Scientist: The target is an anti-sigma factor antagonist from Planctomycetota: MADSSLSISDQSGVHVVGFRDNSILDVLTIQKIGRELYELVEKDGKLKIVLDFENVRFLSSQALGVLLTLKRKADKAGAAVVLARLRPELARVFKITNLDKMFAFFDSQDAALAHFGVQPAREEKK

The starting antibody Fv, numbered sequentially along each chain, is: VH: DVQLQESGPSLVKPSQTLSLTCSVTGDFWFLFEWSWIRKFPGNRLEYMGYVAYEGSAYYNPSLKSRISITRDTSKNQYYLDLNSVTTEDTATYYCANHFLIYWGQGTLVTVSA VL: DIVLTQSPATLSVTPGNSVSLSCRASQSVDGVVHWYQQKSHESPRLLIKFADFRASGIPSRFSGSGSGTDFTLSINSVETEDFGMYFCQQSFGFPSTFGGGTKLEIK

In silico complex, binder last:
């Protein structure tokens, strides 16, 4: 477990990536996170990734660029990247930038896991 | 359906502070960060800075000692102050959302004695 | 600062012909380049986001391409309303920067 802004767990072969910092990440942090994810995707072309945005309130233009680059690299490698739990304001940002056409979105982590054929875990109380 | 409108003086004397207001109306509930951009005579665009979601401002280093961007979220207004202006600060000033999708109409500010 | 160099500075074209506008970055900007049109006395209008994503309401004759340091805006079958200034912008680094522009004018 890194001390970084990410949490990564394996749910039956699906990498579930959470963001612990709910603020705007600086350019260096976003670039570092991006490089780590790009390398992972390029190493294993069957990788399945859920990016869980529950704690993310805002995305900078740099962060959107990292997500786009990750998706393009994943598609080339045969990996899959989906997004979960976007707040309505973030969903709207994807819409106005037309990035909504690049990604699949899910309302819950369980729905995203089910998309990859993983049986949903028991839900936790809020 | 997001509208931005710049307002402020069109003429400022050298050494004074240029102060502009951006007023935001419409369906902007998903937009929280706002930028100032200027266009010089000769069609050169310069990104000046923005105010972030948490209220901090981030400035182009070329302007850092002279620029202040602030906000009043109760009025949905965003402010640009540029200190110690010279004739080289003559430009059309725009406010925009941080992704530069929604722009104001722009306001020409001339710095002249 | 990341420098964006646009070429040509001026491009003269007969309506109906196709053109390509170039934007080159002084370093890789990882596809985080955007294109704007600006007509006289108007605000910039977003055409293309992230190198090749056409903004809502932009005609299909506009398209973008490129990666790394070299980016292109293409306009198929230029129409009379397309004449004006075109700017590229990077938001990969901070501060964001703009190219010097290409003026598209009638031949």
């Amino acid at each position: 477990m890194a001390d970084s802004s990410l949490s990564i767990s394996d749910q039956s072969g699906v990498h579930v990536v959470g963001f612990r910092d709910n603020s705007i990440l600086d350019v260096l942090t976003i670039q570092k996170i991006g490089r780590e994810l790009y390398e992972l995707v390029e190493k294993d072309g069957k990788l399945k990734i859920v990016l869980d945005f529950e704690n993310v309130r805002f995305l900078s233009s740099q962060a959107l660029g990292v997500l786009l680059t990750l998706k393009r690299k994943a598609d080339k490698a045969g990996a899959a990247v989906v997004l979960a739990r976007l707040r309505p304001e973030l969903a709207r940002v994807f819409k106005i930038t037309n990035l909504d056409k690049m990604f699949a979105f899910f309302d819950s982590q369980d729905a995203a896991l089910a998309h990859f054929g993983v049986q949903p875990a028991r839900e936790e109380k809020k | 359906d997001v509208q931005l409108q710049e307002s402020g003086p069109s003429l400022v004397k050298p050494s004074q502070t240029l102060s502009l207001t951006c007023s935001v109306t419409g369906d902007f509930w998903f937009l929280f960060e706002w930028s100032w951009i200027r266009k010089f005579p000769g069609n050169r665009l310069e990104y000046m800075g923005y105010v972030a979601y948490e209220g901090s401002a981030y400035y182009n280093p070329s302007l850092k000692s002279r620029i202040s961007i602030t906000r009043d979220t109760s009025k949905n207004q965003y402010y640009l102050d540029l200190n110690s202006v010279t004739t080289e600060d003559t430009a059309t000033y725009y406010c925009a959302n941080h992704f530069l999708i929604y722009w104001g109409q722009g306001t020409l500010v001339t710095v002249s004695a | 600062d990341i420098v964006l160099t646009q070429s040509p500075a001026t491009l003269s074209v007969t309506p109906g012909n196709s053109v390509s506008l170039s934007c080159r970055a002084s370093q890789s900007v990882d596809g985080v380049v955007h294109w704007y049109q600006q007509k006289s006395h108007e605000s910039p209008r977003l055409l293309i986001k992230f190198a090749d994503f056409r903004a809502s309401g932009i005609p299909s004759r506009f398209s973008g391409s490129g990666s790394g340091t070299d980016f292109t805006l293409s306009i198929n079958s230029v129409e009379t309303e397309d004449f004006g200034m075109y700017f590229c912008q990077q938001s990969f680094g901070f501060p964001s920067t703009f190219g010097g522009g290409t003026k598209l004018e009638i031949k």

Colleague: All the structures and binding outcomes here are computed, and none is measured.

Scientist: What does VH F99→I do? The phenylalanine, in CDR-H3, lies against target S61, L64 and V93.

Colleague: Predicted affinity falls, so F99 stays. Isoleucine keeps only target S61, and VH F32 loses target E89, although VL K49 gains a hydrogen bond to the backbone of target T97. The shorter side chain probably cannot reach the hydrophobic pair that the ring covers.

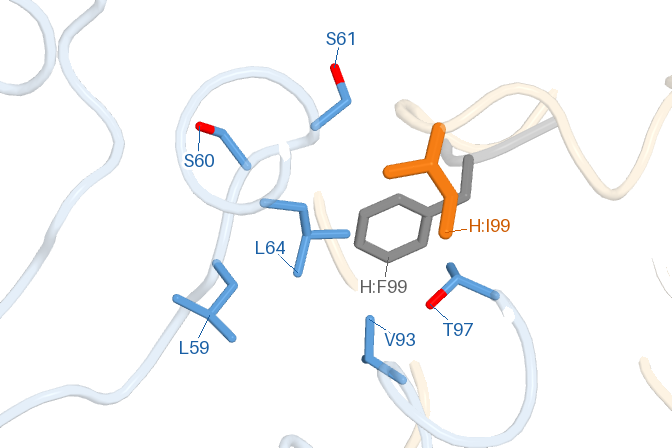
VH F99→I, old side chain gray and new orange, with target residues including S61, L64 and V93 in blue. Dashes in these pictures mark polar contacts in a single prediction; some don't hold up in repeat predictions, and the text doesn't count them.

Scientist: VL F50, in CDR-L2, contacts target L68 and L99. How does F50→M fare?

Colleague: Predicted affinity decreases sharply. Methionine retains target L68, and its backbone hydrogen-bonds to target R72, but it misses L99. VL F94 picks up target V27, while VH W29 loses target P88. A flexible chain seems a poor substitute for a flat ring bridging two leucines.

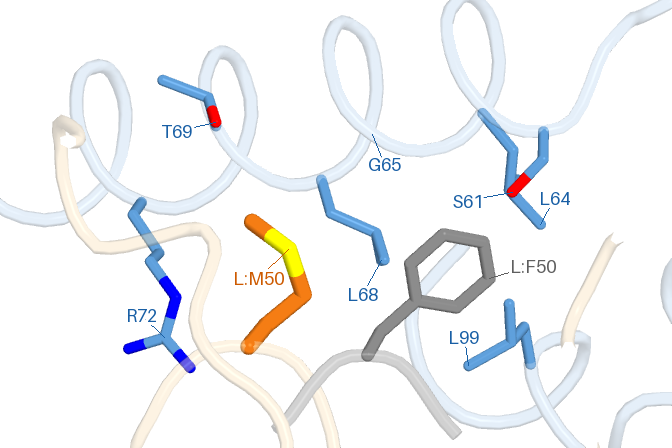
VL F50→M, with target L68, R72 and L99.

Scientist: And VH F30→K? That CDR-H1 ring rests on target E89, R92 and I96.

Colleague: Predicted affinity falls. Lysine leaves that helix and merely grazes target F58. VH L31 reaches target E89, but VH W29 loses target P88 and E89, and VH F32 loses target F58. The ring may position the whole loop.

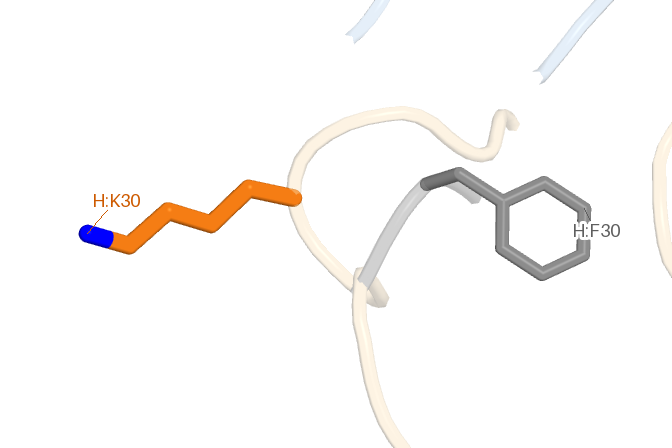
VH F30→K, with the old binder overlaid on the new pose.

Scientist: Next door, VH L31 only brushes target I96. What about L31→Y?

Colleague: There is a decrease in predicted affinity. Tyrosine meets target E89, VH F28 meets target R92, and VH Y50 and A52 engage target L25. However, VH W29 loses target P88 and E89, and VH F30 loses target I96. The extra bulk probably displaces contacts worth more than the new ones.

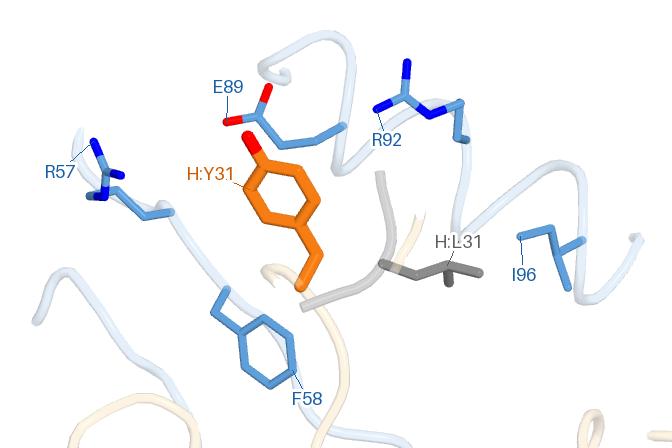
VH L31→Y, with target E89, R92 and I96.

Scientist: Back at VL F50, against target L68 and L99, what happens with F50→Q?

Colleague: Predicted affinity falls steeply. Glutamine touches target G65 and L68, with hydrogen bonds to the G65 backbone and, through its own backbone, to target R72. Target L99 is lost again, and VH F32 loses target E89. Together with methionine, this suggests that added hydrogen bonds cannot replace the ring's hydrophobic coverage.

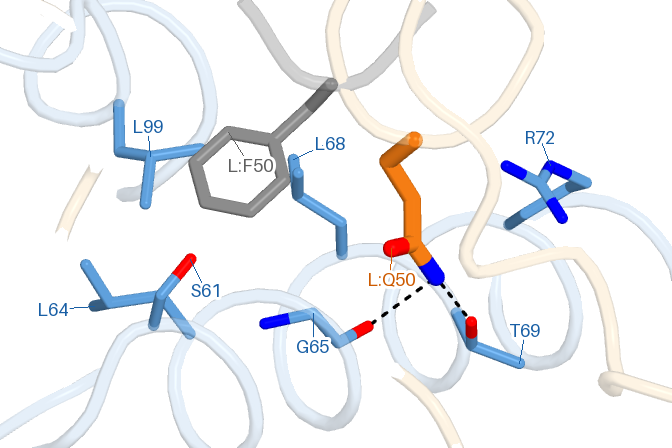
VL F50→Q, with target G65, L68, R72 and L99.

Scientist: The backbone of VL R54 hydrogen-bonds to target N98. What does R54→Q change?

Colleague: Predicted affinity is essentially unchanged, and the parent sequence keeps arginine. The bond survives, presumably because it needs no particular side chain. VL F94 also touches target V27, without evident benefit.

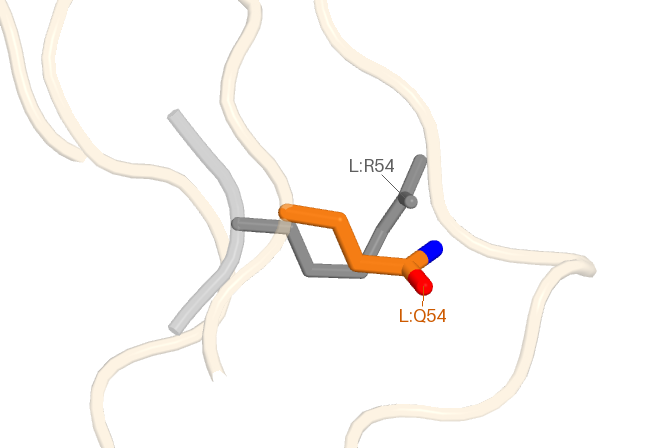
A close-up of VL R54→Q.

Scientist: VH F32 sits against target F58 and E89. How about F32→W?

Colleague: Predicted affinity holds about level, so F32 remains. Tryptophan keeps target F58 and gives up E89, which suggests that the aromatic contact matters more and either ring can supply it.

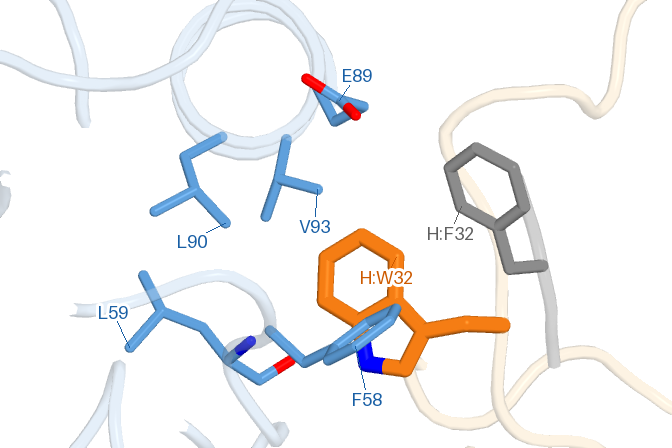
VH F32→W, with target F58, E89 and V93.

Scientist: What about VH F30→E, replacing the ring on target E89, R92 and I96?

Colleague: Predicted affinity decreases. Glutamate finds no lasting partner, and VH F32 loses target F58 and E89, though VH L31 gains the latter. Repulsion from target E89 could contribute, but lysine also costs predicted affinity here, so losing the nonpolar ring is the likelier cause.

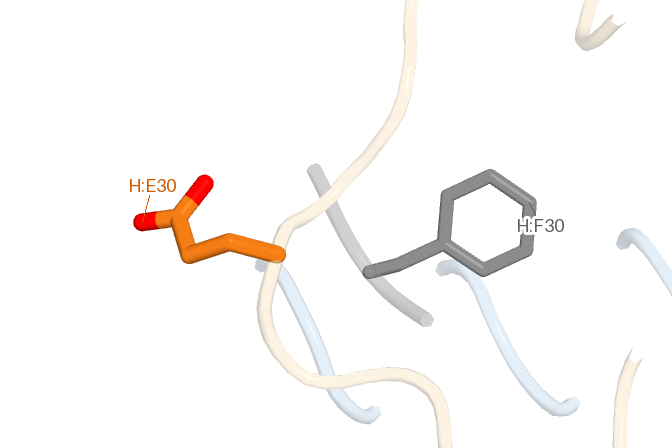
VH F30→E, with the old binder superimposed on the new pose.

Scientist: VL F53 contacts target N98 and M102. How does the F53→H mutant do?

Colleague: It shows a large fall in predicted affinity. Its placement on the target is too uncertain to read contacts from. Histidine may be too polar for this spot beside a methionine, but that is conjecture.

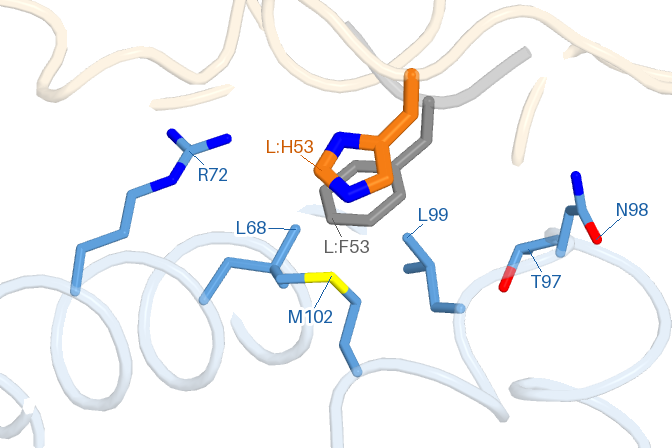
VL F53→H, with target L68, N98 and M102.

Scientist: And VL F53→I, at the same spot by target N98 and M102?

Colleague: Predicted affinity rises, and this mutant becomes the parent sequence. Isoleucine keeps both contacts and adds target L68, while VL S56 gains a hydrogen bond to target N98. The site apparently welcomes a branched hydrophobic group and needs no ring.

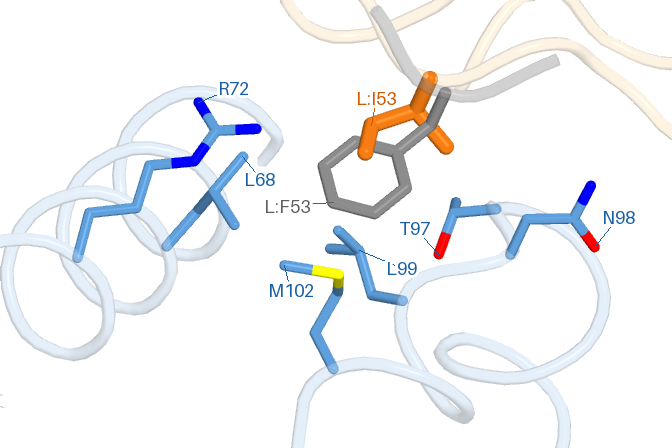
VL F53→I, with target L68, N98 and M102.

Scientist: In that parent sequence, VH E33 of CDR-H1 lies against target F58. What does E33→I do?

Colleague: Predicted affinity increases, so the mutation is carried forward. Isoleucine contacts target L25. VH H98 now touches target S61 and hydrogen-bonds to its backbone, and the VL G93 backbone bonds to target Q62. Removing a charge from hydrophobic surroundings plausibly lets neighboring loops settle closer.

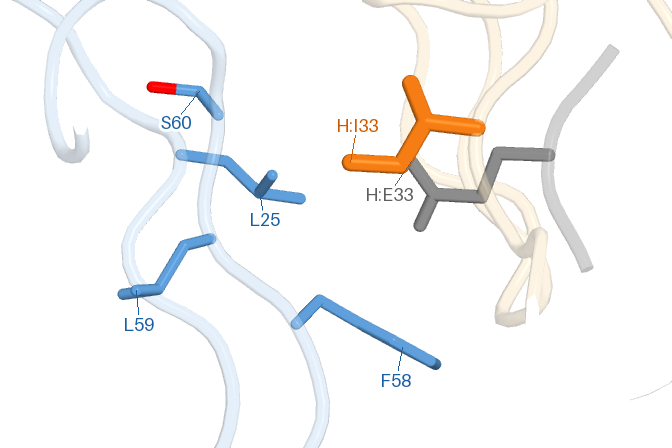
VH E33→I, with target L25, F58, L59 and S60.

Scientist: VL V32, in CDR-L1, rests on target G65. And V32→N?

Colleague: A rise in predicted affinity puts it into the parent sequence. Asparagine only skims target G65, while the VL F92 backbone gains a hydrogen bond to target Q31. The local contact doesn't explain the gain, which may come indirectly through CDR-L3.

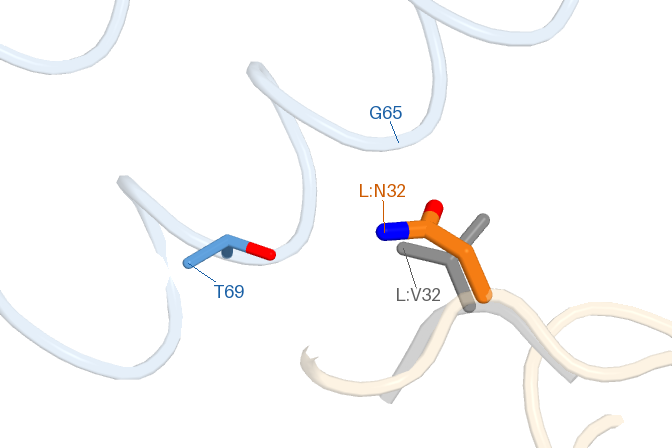
VL V32→N, with target G65 and T69.

Scientist: VH Y50, in CDR-H2, makes only glancing contact with target L25. What about Y50→R?

Colleague: Predicted affinity stays much the same, and tyrosine is retained. Arginine hydrogen-bonds to target Q62 and the backbone of target L25. The cost of stripping water from its charge may cancel those gains.

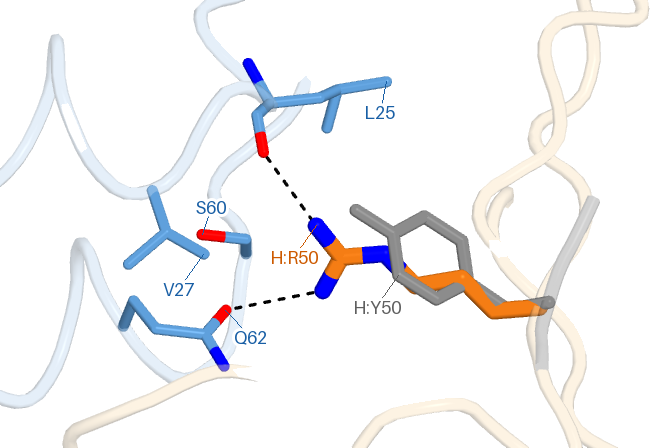
VH Y50→R, with target L25, V27, S60 and Q62.

Scientist: And VH Y50→F, removing the hydroxyl from the ring that grazes target L25?

Colleague: Predicted affinity hardly moves, so the parent sequence stands. Phenylalanine sits more firmly against target L25, but VL F92 loses its bond to target Q31, perhaps an even trade.

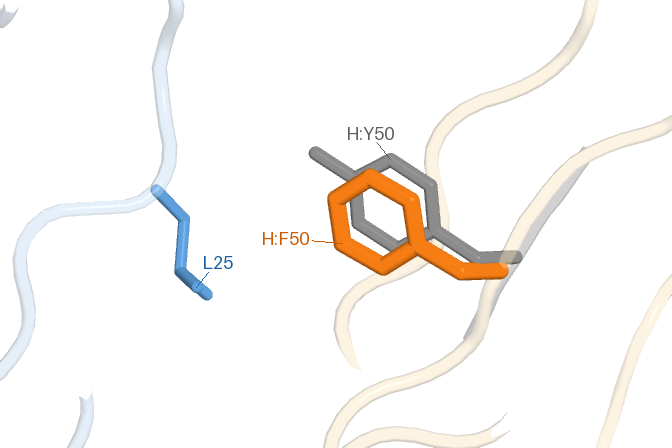
VH Y50→F, with target L25.

Scientist: Which design comes out best overall?

Colleague: The one combining VH E33→I with VL V32→N/F53→I, whose predicted affinity is far above the starting design's: VH: DVQLQESGPSLVKPSQTLSLTCSVTGDFWFLFIWSWIRKFPGNRLEYMGYVAYEGSAYYNPSLKSRISITRDTSKNQYYLDLNSVTTEDTATYYCANHFLIYWGQGTLVTVSA VL: DIVLTQSPATLSVTPGNSVSLSCRASQSVDGNVHWYQQKSHESPRLLIKFADIRASGIPSRFSGSGSGTDFTLSINSVETEDFGMYFCQQSFGFPSTFGGGTKLEIK

Its interface is modelled with confidence. Some contacts have shifted along the way: VH I33 now lies against target F58, and VL I53 retains only target N98, so the exact partners of these isoleucines deserve caution.

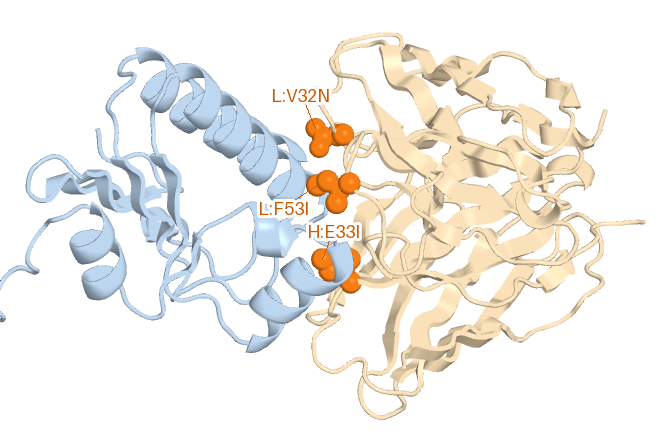
The final complex, with the target pale blue, the binder pale orange and the mutated side chains as orange spheres.

Scientist: So what does this target want from a binder?

Colleague: The predictions favor aromatic rings against its helices: VH F99 on target L64 and V93, VL F50 across target L68 and L99, and VH F30 along target E89, R92 and I96. VH W29 also lies on that helix, though no mutant tests it directly. At VH 32, either phenylalanine or tryptophan serves against target F58.

They also favor hydrophobic isoleucine at VH 33 and VL 53, and asparagine over valine at VL 32. Around these, the modelled interface has a salt bridge from VL D52 to target R72, and hydrogen bonds to target Q31, S61, Q62 and N98, many from the binder's backbone. VL 54 and VH 50 tolerate the replacements tried.

They disfavor charge at VH 30, tyrosine at VH 31, histidine at VL 53, and giving up the ring at VH 99 or VL 50. Extra hydrogen bonds alone do not guarantee higher predicted affinity, especially when they come at the expense of hydrophobic contact.